# Minibinder replacements against a cyanobacterial universal stress protein

A tryptophan on a loop is the most distinctive residue of this site on a universal stress protein from Cyanobacteriota. The adjoining helices offer leucines, a methionine and several charged side chains to a 91-residue helical minibinder.

Target sequence: MNIWLVVANPYAYDKAMWKGISEAQQNQAKLRVVFFINNNSINDVIGELGQTGWLGSNPLHKLQNSMLDGYRALANDVLKRVKRKAKEKEVELEVQEVIERPSLEEYLFELVEEDAIKIIVAGPQLLTAKIGKLPSIAEYIEED

Starting binder sequence: MKKFSKEEVEYYLKKAKEFLDLLQSIDDSEFTDEIIDDVFNFLLEVFKGTTFAKAFKKVYNNRGIYYEKRLLKDFLIDVLKFLIKQLEKQQ

The two are predicted to dock like this:
Amino acid sequence: MNIWLVVANPYAYDKAMWKGISEAQQNQAKLRVVFFINNNSINDVIGELGQTGWLGSNPLHKLQNSMLDGYRALANDVLKRVKRKAKEKEVELEVQEVIERPSLEEYLFELVEEDAIKIIVAGPQLLTAKIGKLPSIAEYIEED
Amino acid sequence: MKKFSKEEVEYYLKKAKEFLDLLQSIDDSEFTDEIIDDVFNFLLEVFKGTTFAKAFKKVYNNRGIYYEKRLLKDFLIDVLKFLIKQLEKQQ
Repeated sequence: MNIWLVVANPYAYDKAMWKGISEAQQNQAKLRVVFFINNNSINDVIGELGQTGWLGSNPLHKLQNSMLDGYRALANDVLKRVKRKAKEKEVELEVQEVIERPSLEEYLFELVEEDAIKIIVAGPQLLTAKIGKLPSIAEYIEED
Repeated sequence: MKKFSKEEVEYYLKKAKEFLDLLQSIDDSEFTDEIIDDVFNFLLEVFKGTTFAKAFKKVYNNRGIYYEKRLLKDFLIDVLKFLIKQLEKQQ
């Protein structure tokens, strides 16, 4: 039973999280949890800042690293909280990791090829509104 | 870079030098959200209508990501130095 929770928003994911935990609990299944970081969105911002030639590559590289490191820290905080909340409901996590990829859409379809039965996605992503096409087994949730 | 009026150059140059002096004189604990907001809003006004401003606004809107505020302060110092250099060319 392959139920996935893919968190792409570090600030607003509770609705998706509880749905994923509830689905796993009801099916007596383990939950697979990923925090997804779109590394193209960070690179795009850095690229746009650099287009003018006003800033040297060193300040831009430092800013890029700071954004990515901060995003990773937020991601780890989310994964820790999801694990704690799942444990409160006696749901075990089988997967708990941060994924850094250029496309959420491509990643979600890769999960389908790996026998995912249900995918719950917490959006929107930071720095980009683009979602792309969703697999039929994916439910995309945004907080109000 | 946009060509500003003489009055705009004088005003922006004065403000940019004041912000640069401020950022260079404070330690990291003194780099408050209020200072961040003031510097970003000034720079967004100066660069209004450019692709740089669009990207710059994304940095501002996501300033909560930054692991170390010091790196954001250093970035703003670099932008202010560039702006001062460009405004001095228009004098």

All structures and binding changes here come from computation, with nothing measured in the lab. Each round is compared with the reference, the best design up to that point.

At the start, binder Phe47, Phe52 and Phe82 meet the tryptophan, target Trp54. The binder's third helix runs past target Glu48 and Leu49 toward Met67 and Tyr71, while its fourth lies against target Leu55, Pro59 and Leu63. All replacements are in the binder.

## Round 1: Phe82Gly

Computationally, the binder carrying Phe82Gly binds better than the starting design. The phenylalanine, in the fourth helix, rests against target Trp54, whereas glycine hardly reaches it. Lost contact does not itself explain a gain, though a bulky ring may fit awkwardly here. Gly82 is carried forward.

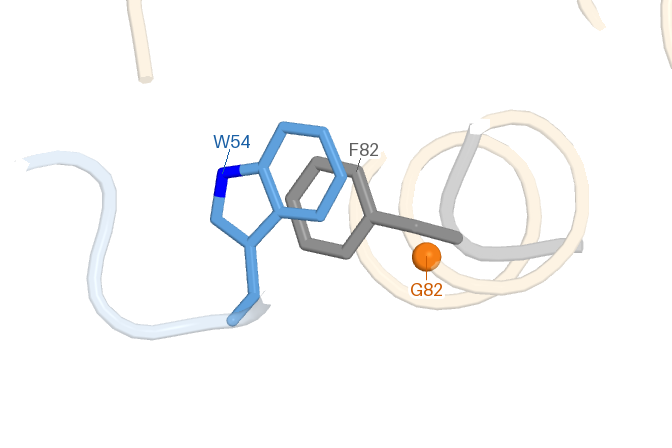
Phe82Gly beside target Trp54, with the old side chain in gray, the new residue in orange and the target in blue. Throughout, dashed lines are the polar contacts of just the one model drawn; the discussion ignores those that don't recur across predictions.

## Round 2: Lys58Leu

Incorporating Lys58Leu is predicted to reduce affinity sharply. This third-helix lysine lies against target Val45, and in the starting design it also forms a salt bridge with target Glu48. The leucine variant cannot be placed reliably on the target, so a need for positive charge is only an inference. Lys58 stays.

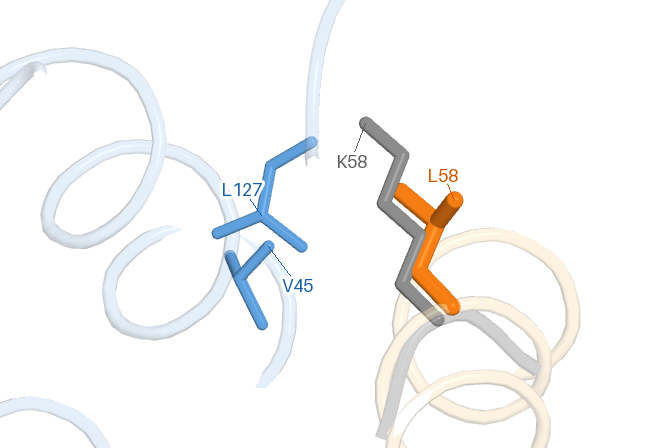
Lys58Leu with target Val45 and Leu127.

## Round 3: Phe47Lys and Asn62Leu

The modelled affinity conferred by Phe47Lys with Asn62Leu trails that of the reference. In the second helix, lysine still meets target Trp54. In the third, leucine keeps target Leu127 and adds Met67, while binder Ile65 loses target Met67 and Gly70. Either the charge beside the tryptophan or the shifted packing could be responsible, and neither replacement is kept.

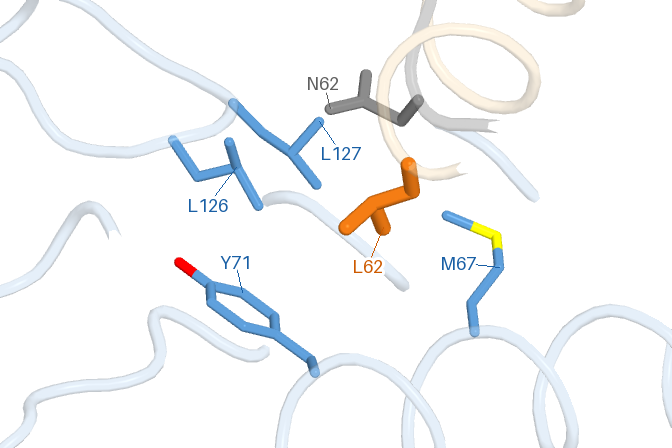
Asn62Leu with target Met67, Tyr71, Leu126 and Leu127.

## Round 4: Ala55Glu

For predicted binding, Ala55Glu is harmful. Both side chains at this third-helix position touch target Glu48 and Leu49, but glutamate adds bulk and brings a negative charge near another, either of which may explain the loss. The reference is unchanged.

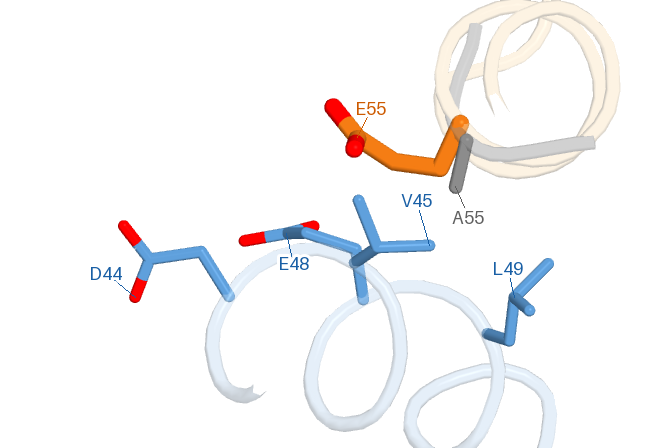
Ala55Glu with target Asp44, Val45, Glu48 and Leu49.

## Round 5: Gln86Ala

The Gln86Ala variant, set against the reference, is computed to be a roughly equivalent binder. Glutamine reaches target Trp54 from the fourth helix, and alanine makes no lasting contact, so that interaction appears to contribute little. Gln86 stays.

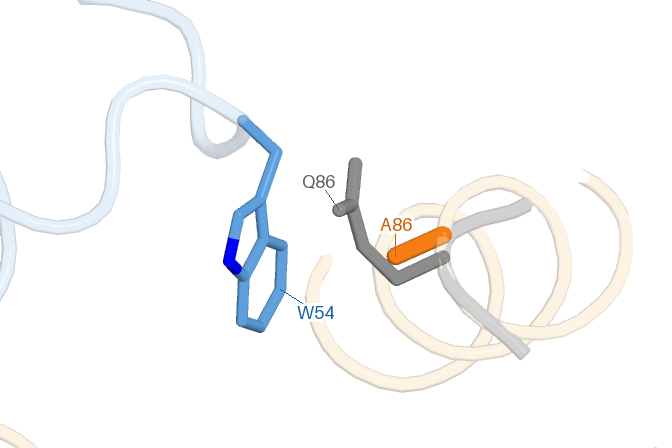
Gln86Ala with target Trp54.

## Round 6: Ala55Tyr and Leu71Tyr

When Ala55Tyr and Leu71Tyr are introduced, the predicted complex is weaker. Binder Tyr55 adds target Val45 to its contacts with Glu48 and Leu49. In the fourth helix, binder Tyr71 engages target Lys62 and Ser66, where leucine only grazed Ser66. The extra contacts do not explain the loss, which cannot be assigned to either ring. Both are dropped.

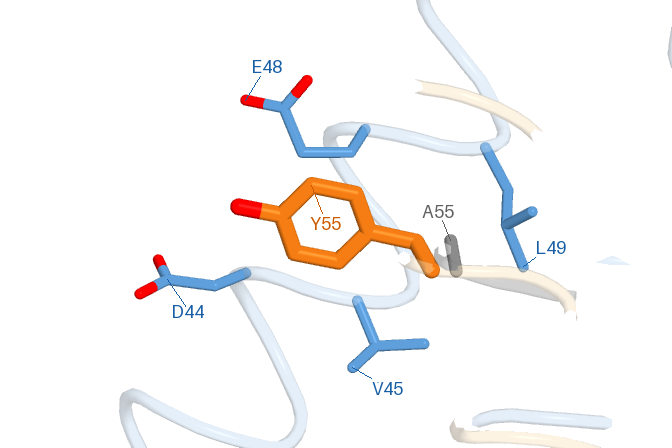
Ala55Tyr with target Asp44, Val45, Glu48 and Leu49.

## Round 7: Leu83Ala

Computationally, the binder carrying Leu83Ala binds comparably to the reference. Leucine and alanine alike only brush target Trp54, suggesting that this fourth-helix position is peripheral. Leu83 stays.

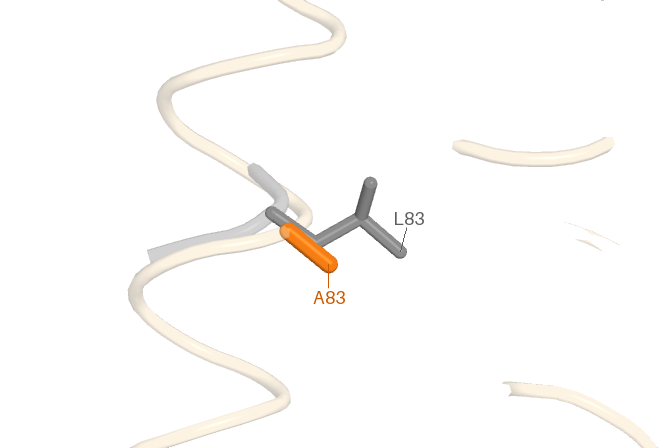
Leu83Ala, with no target residue near enough to draw.

## Round 8: Phe52Val and Ala55Gly

Incorporating Phe52Val and Ala55Gly is expected to boost affinity. The phenylalanine spans target Leu49, Thr52, Trp54 and Leu55, of which valine keeps only Trp54, and glycine largely gives up alanine's contacts. Meanwhile binder Thr51 gains target Glu48 and Gln51, and binder Phe56 gains target Trp54. Smaller residues may let the third helix settle more favorably, though neither can be credited alone. Both are carried forward.

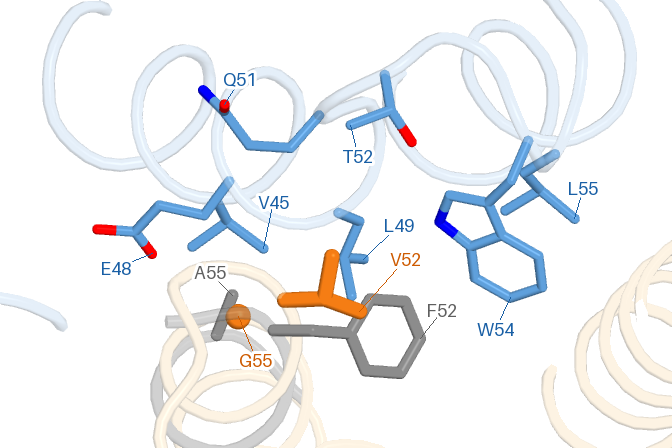
Phe52Val and Ala55Gly with target Val45, Glu48, Leu49, Gln51, Thr52, Trp54 and Leu55.

## Round 9: Lys54Thr and Leu83Glu

The predicted affinity with Lys54Thr and Leu83Glu falls below that of the reference. Marginal contacts become fuller ones: third-helix threonine with target Glu48, and glutamate with target Trp54. However, the pair removes a positive charge near an acid and sets a carboxylate against an aromatic ring, and binder Val52 and Phe56 lose the tryptophan. Either replacement could be costly, and neither is kept.

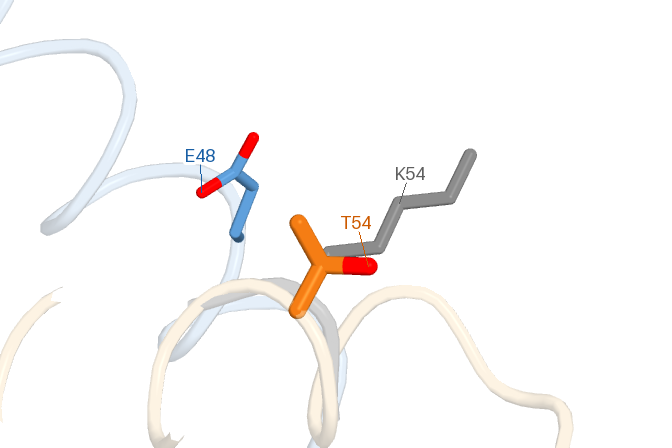
Lys54Thr with target Glu48.

## Round 10: Tyr66Phe

For modelled binding, Tyr66Phe is beneficial. In the loop between the binder's third and fourth helices, the ring keeps target Leu63 and Ser66 and adds Met67. Removing the hydroxyl plausibly suits this largely nonpolar patch, where a polar group would shed water for little return. Phe66 joins the reference.

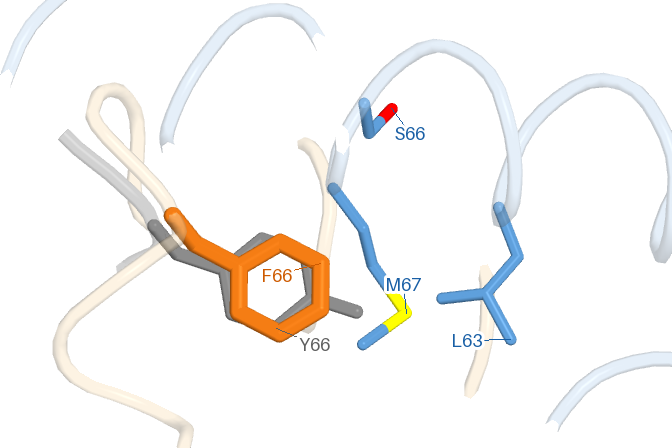
Tyr66Phe with target Leu63, Ser66 and Met67.

## Round 11: Phe47Met and Leu83Glu

The variant with Phe47Met and Leu83Glu is predicted to be a weaker binder than the reference. Both positions touch target Trp54 before and after, so the contacts offer no explanation. Losing an aromatic partner for the tryptophan could matter, as could adding a charge beside it. Both replacements are dropped.

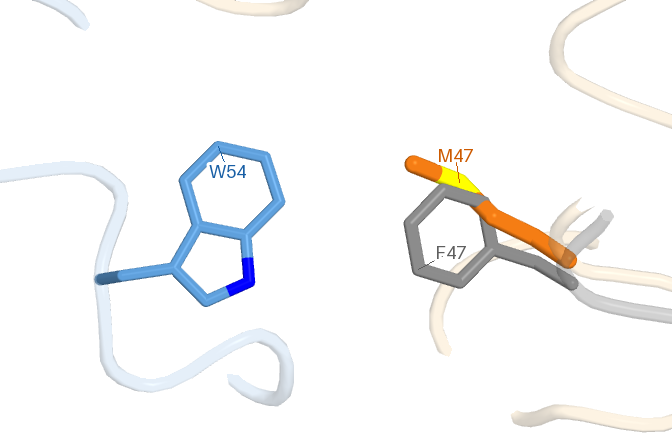
Phe47Met with target Trp54.

## Round 12: Tyr67Phe and Phe75Ile

When Tyr67Phe and Phe75Ile are introduced, the modelled complex is much weaker. The ring at binder loop position 67 leaves target Asp69 and Gly70 for Leu63 and Met67, while fourth-helix position 75 keeps target Leu63. Binder Gly64 loses its backbone hydrogen bond to target Tyr11, and binder Ile65 loses target Tyr71. This suggests a shifted pose, which either replacement might cause. Neither is kept.

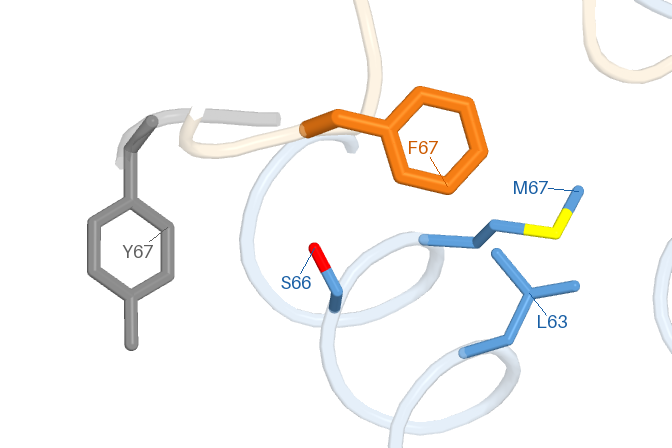
Tyr67Phe with target Leu63, Ser66 and Met67, the old binder overlaid on the new pose.

## Round 13: Tyr67Arg and Gly82Ala

Computationally, the binder carrying Tyr67Arg and Gly82Ala binds more favorably than the reference. Arginine lies along target Gly70 and Ala73, with no salt bridge seen to nearby Asp69. Alanine reaches target Trp54 and Leu55, perhaps filling space without phenylalanine's bulk. Binder Val52 and Phe56 regain the tryptophan, and binder Asp78 forms a salt bridge with target Lys62. Both replacements are carried forward, their separate contributions unknown.

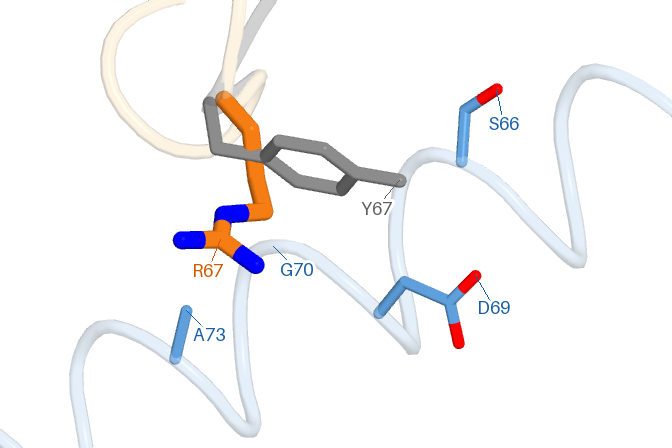
Tyr67Arg with target Ser66, Asp69, Gly70 and Ala73.

## Round 14: Gln86Glu

Incorporating Gln86Glu is predicted to leave affinity about the same. Glutamate resembles glutamine in shape and keeps the contact with target Trp54, so a charge seems tolerable at this position. The reference stands.

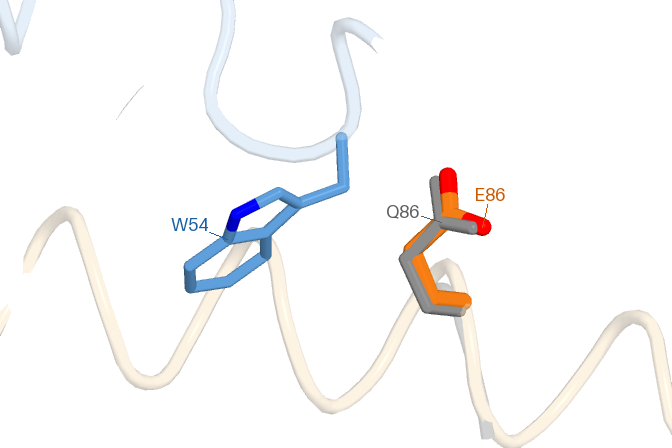
Gln86Glu with target Trp54.

## Round 15: Gly64Asp

The computed affinity conferred by Gly64Asp roughly equals that of the reference. Near the end of the third helix, glycine's backbone hydrogen bond to target Tyr11 gives way to glancing contacts with Tyr11 and Leu74. That bond appears dispensable, but Gly64 stays.

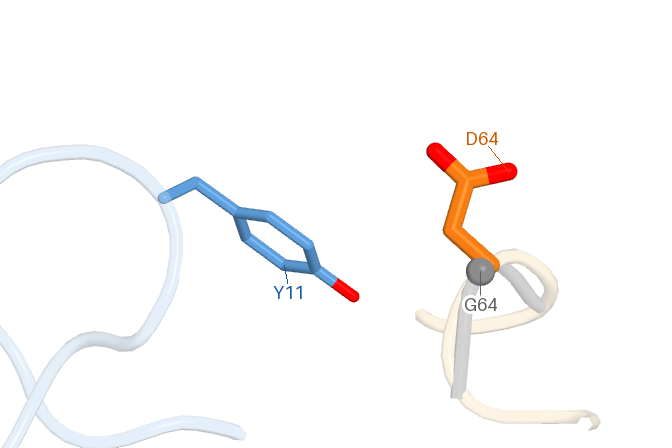
Gly64Asp with target Tyr11.

## Round 16: Val52Gly and Phe75Ala

For predicted binding, Val52Gly with Phe75Ala is detrimental. Valine meets target Leu49, Gln51 and Trp54, and phenylalanine covers target Leu55 and Leu63, whereas their successors only skim the surface. Binder Phe56 also loses the tryptophan. New contacts elsewhere apparently cannot make up for the lost nonpolar packing, and both replacements are dropped.

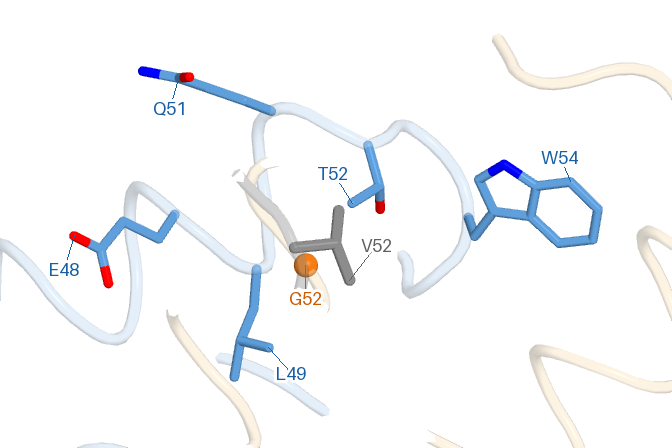
Val52Gly with target Glu48, Leu49, Gln51, Thr52 and Trp54.

## Round 17: Phe75Met

The Phe75Met variant, set against the reference, is modelled as a weaker binder. Methionine keeps target Leu63 but loses Leu55, suggesting that a broad, rigid ring bridges these leucines better than a flexible chain. Phe75 stays.

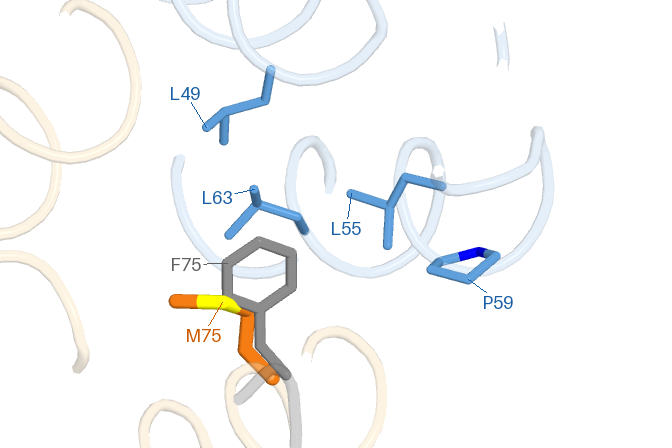
Phe75Met with target Leu49, Leu55, Pro59 and Leu63.

## Round 18: Met1Leu and Leu83Lys

When Met1Leu and Leu83Lys are introduced, the predicted complex is about as tight as before. The binder's first residue gives up a faint contact with target Thr52. Lysine comes to rest on target Trp54 as binder Gln86 leaves it, possibly an even exchange at the rim. Neither replacement is kept.

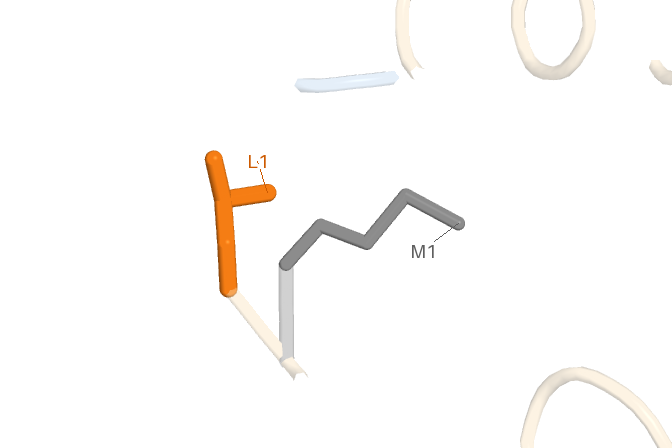
Met1Leu, with no target residue near enough to draw.

## Round 19: Ile65Leu

Computationally, the binder carrying Ile65Leu binds much like the reference. At the end of the third helix, leucine keeps target Met67 and Tyr71 and trades Gly70 for Leu126, while binder Gly64 loses its bond to target Tyr11. Either branched nonpolar side chain seems to serve, and Ile65 stays.

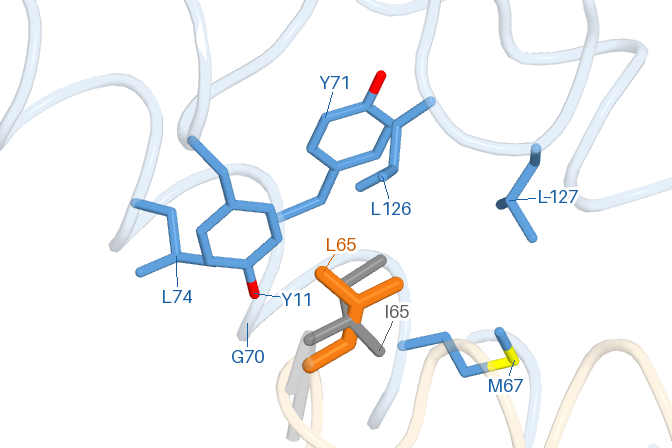
Ile65Leu with target Tyr11, Met67, Gly70, Tyr71, Leu74, Leu126 and Leu127.

## The resulting design and what the target wants

The best design overall is that of round 13, which is predicted to bind far better than the start and has a confidently modelled interface. It carries Phe52Val, Ala55Gly, Tyr66Phe, Tyr67Arg and Phe82Ala, the last by way of glycine.

Final binder sequence: MKKFSKEEVEYYLKKAKEFLDLLQSIDDSEFTDEIIDDVFNFLLEVFKGTTVAKGFKKVYNNRGIFREKRLLKDFLIDVLKALIKQLEKQQ

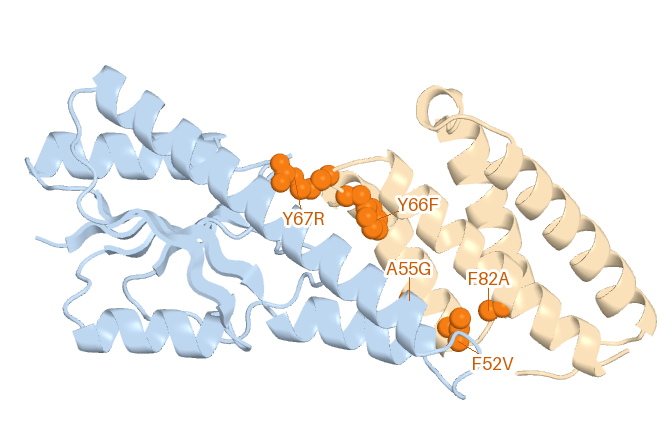
The whole final complex, with the target in pale blue, the binder in pale orange and side chains that differ from the start as orange spheres.

The predictions favor nonpolar cover of mixed sizes around target Trp54 and Leu55: binder Phe47, Phe56 and Val79, a small residue at 82, and Val52 paired with Gly55. Along the target's Leu63 and Met67 surface, they favor phenylalanine at binder positions 66 and 75, each supported by a single replacement, and isoleucine or leucine at 65. Arginine at binder position 67 is favored in combination with Ala82.

The favored design also matches the target's charges, with binder Lys54 and Lys58 at target Glu48 and binder Asp78 at target Lys62. Binder positions 64 and 86 tolerate the changes tried, and 83 accepts alanine.

In the binder, the predictions argue against leucine at 58, glutamate at 55, a large ring at 82 and loss of the ring at 75. Replacing Phe47, placing glutamate at 83 and placing tyrosine at 55 also look unfavorable, although that evidence comes only from paired replacements.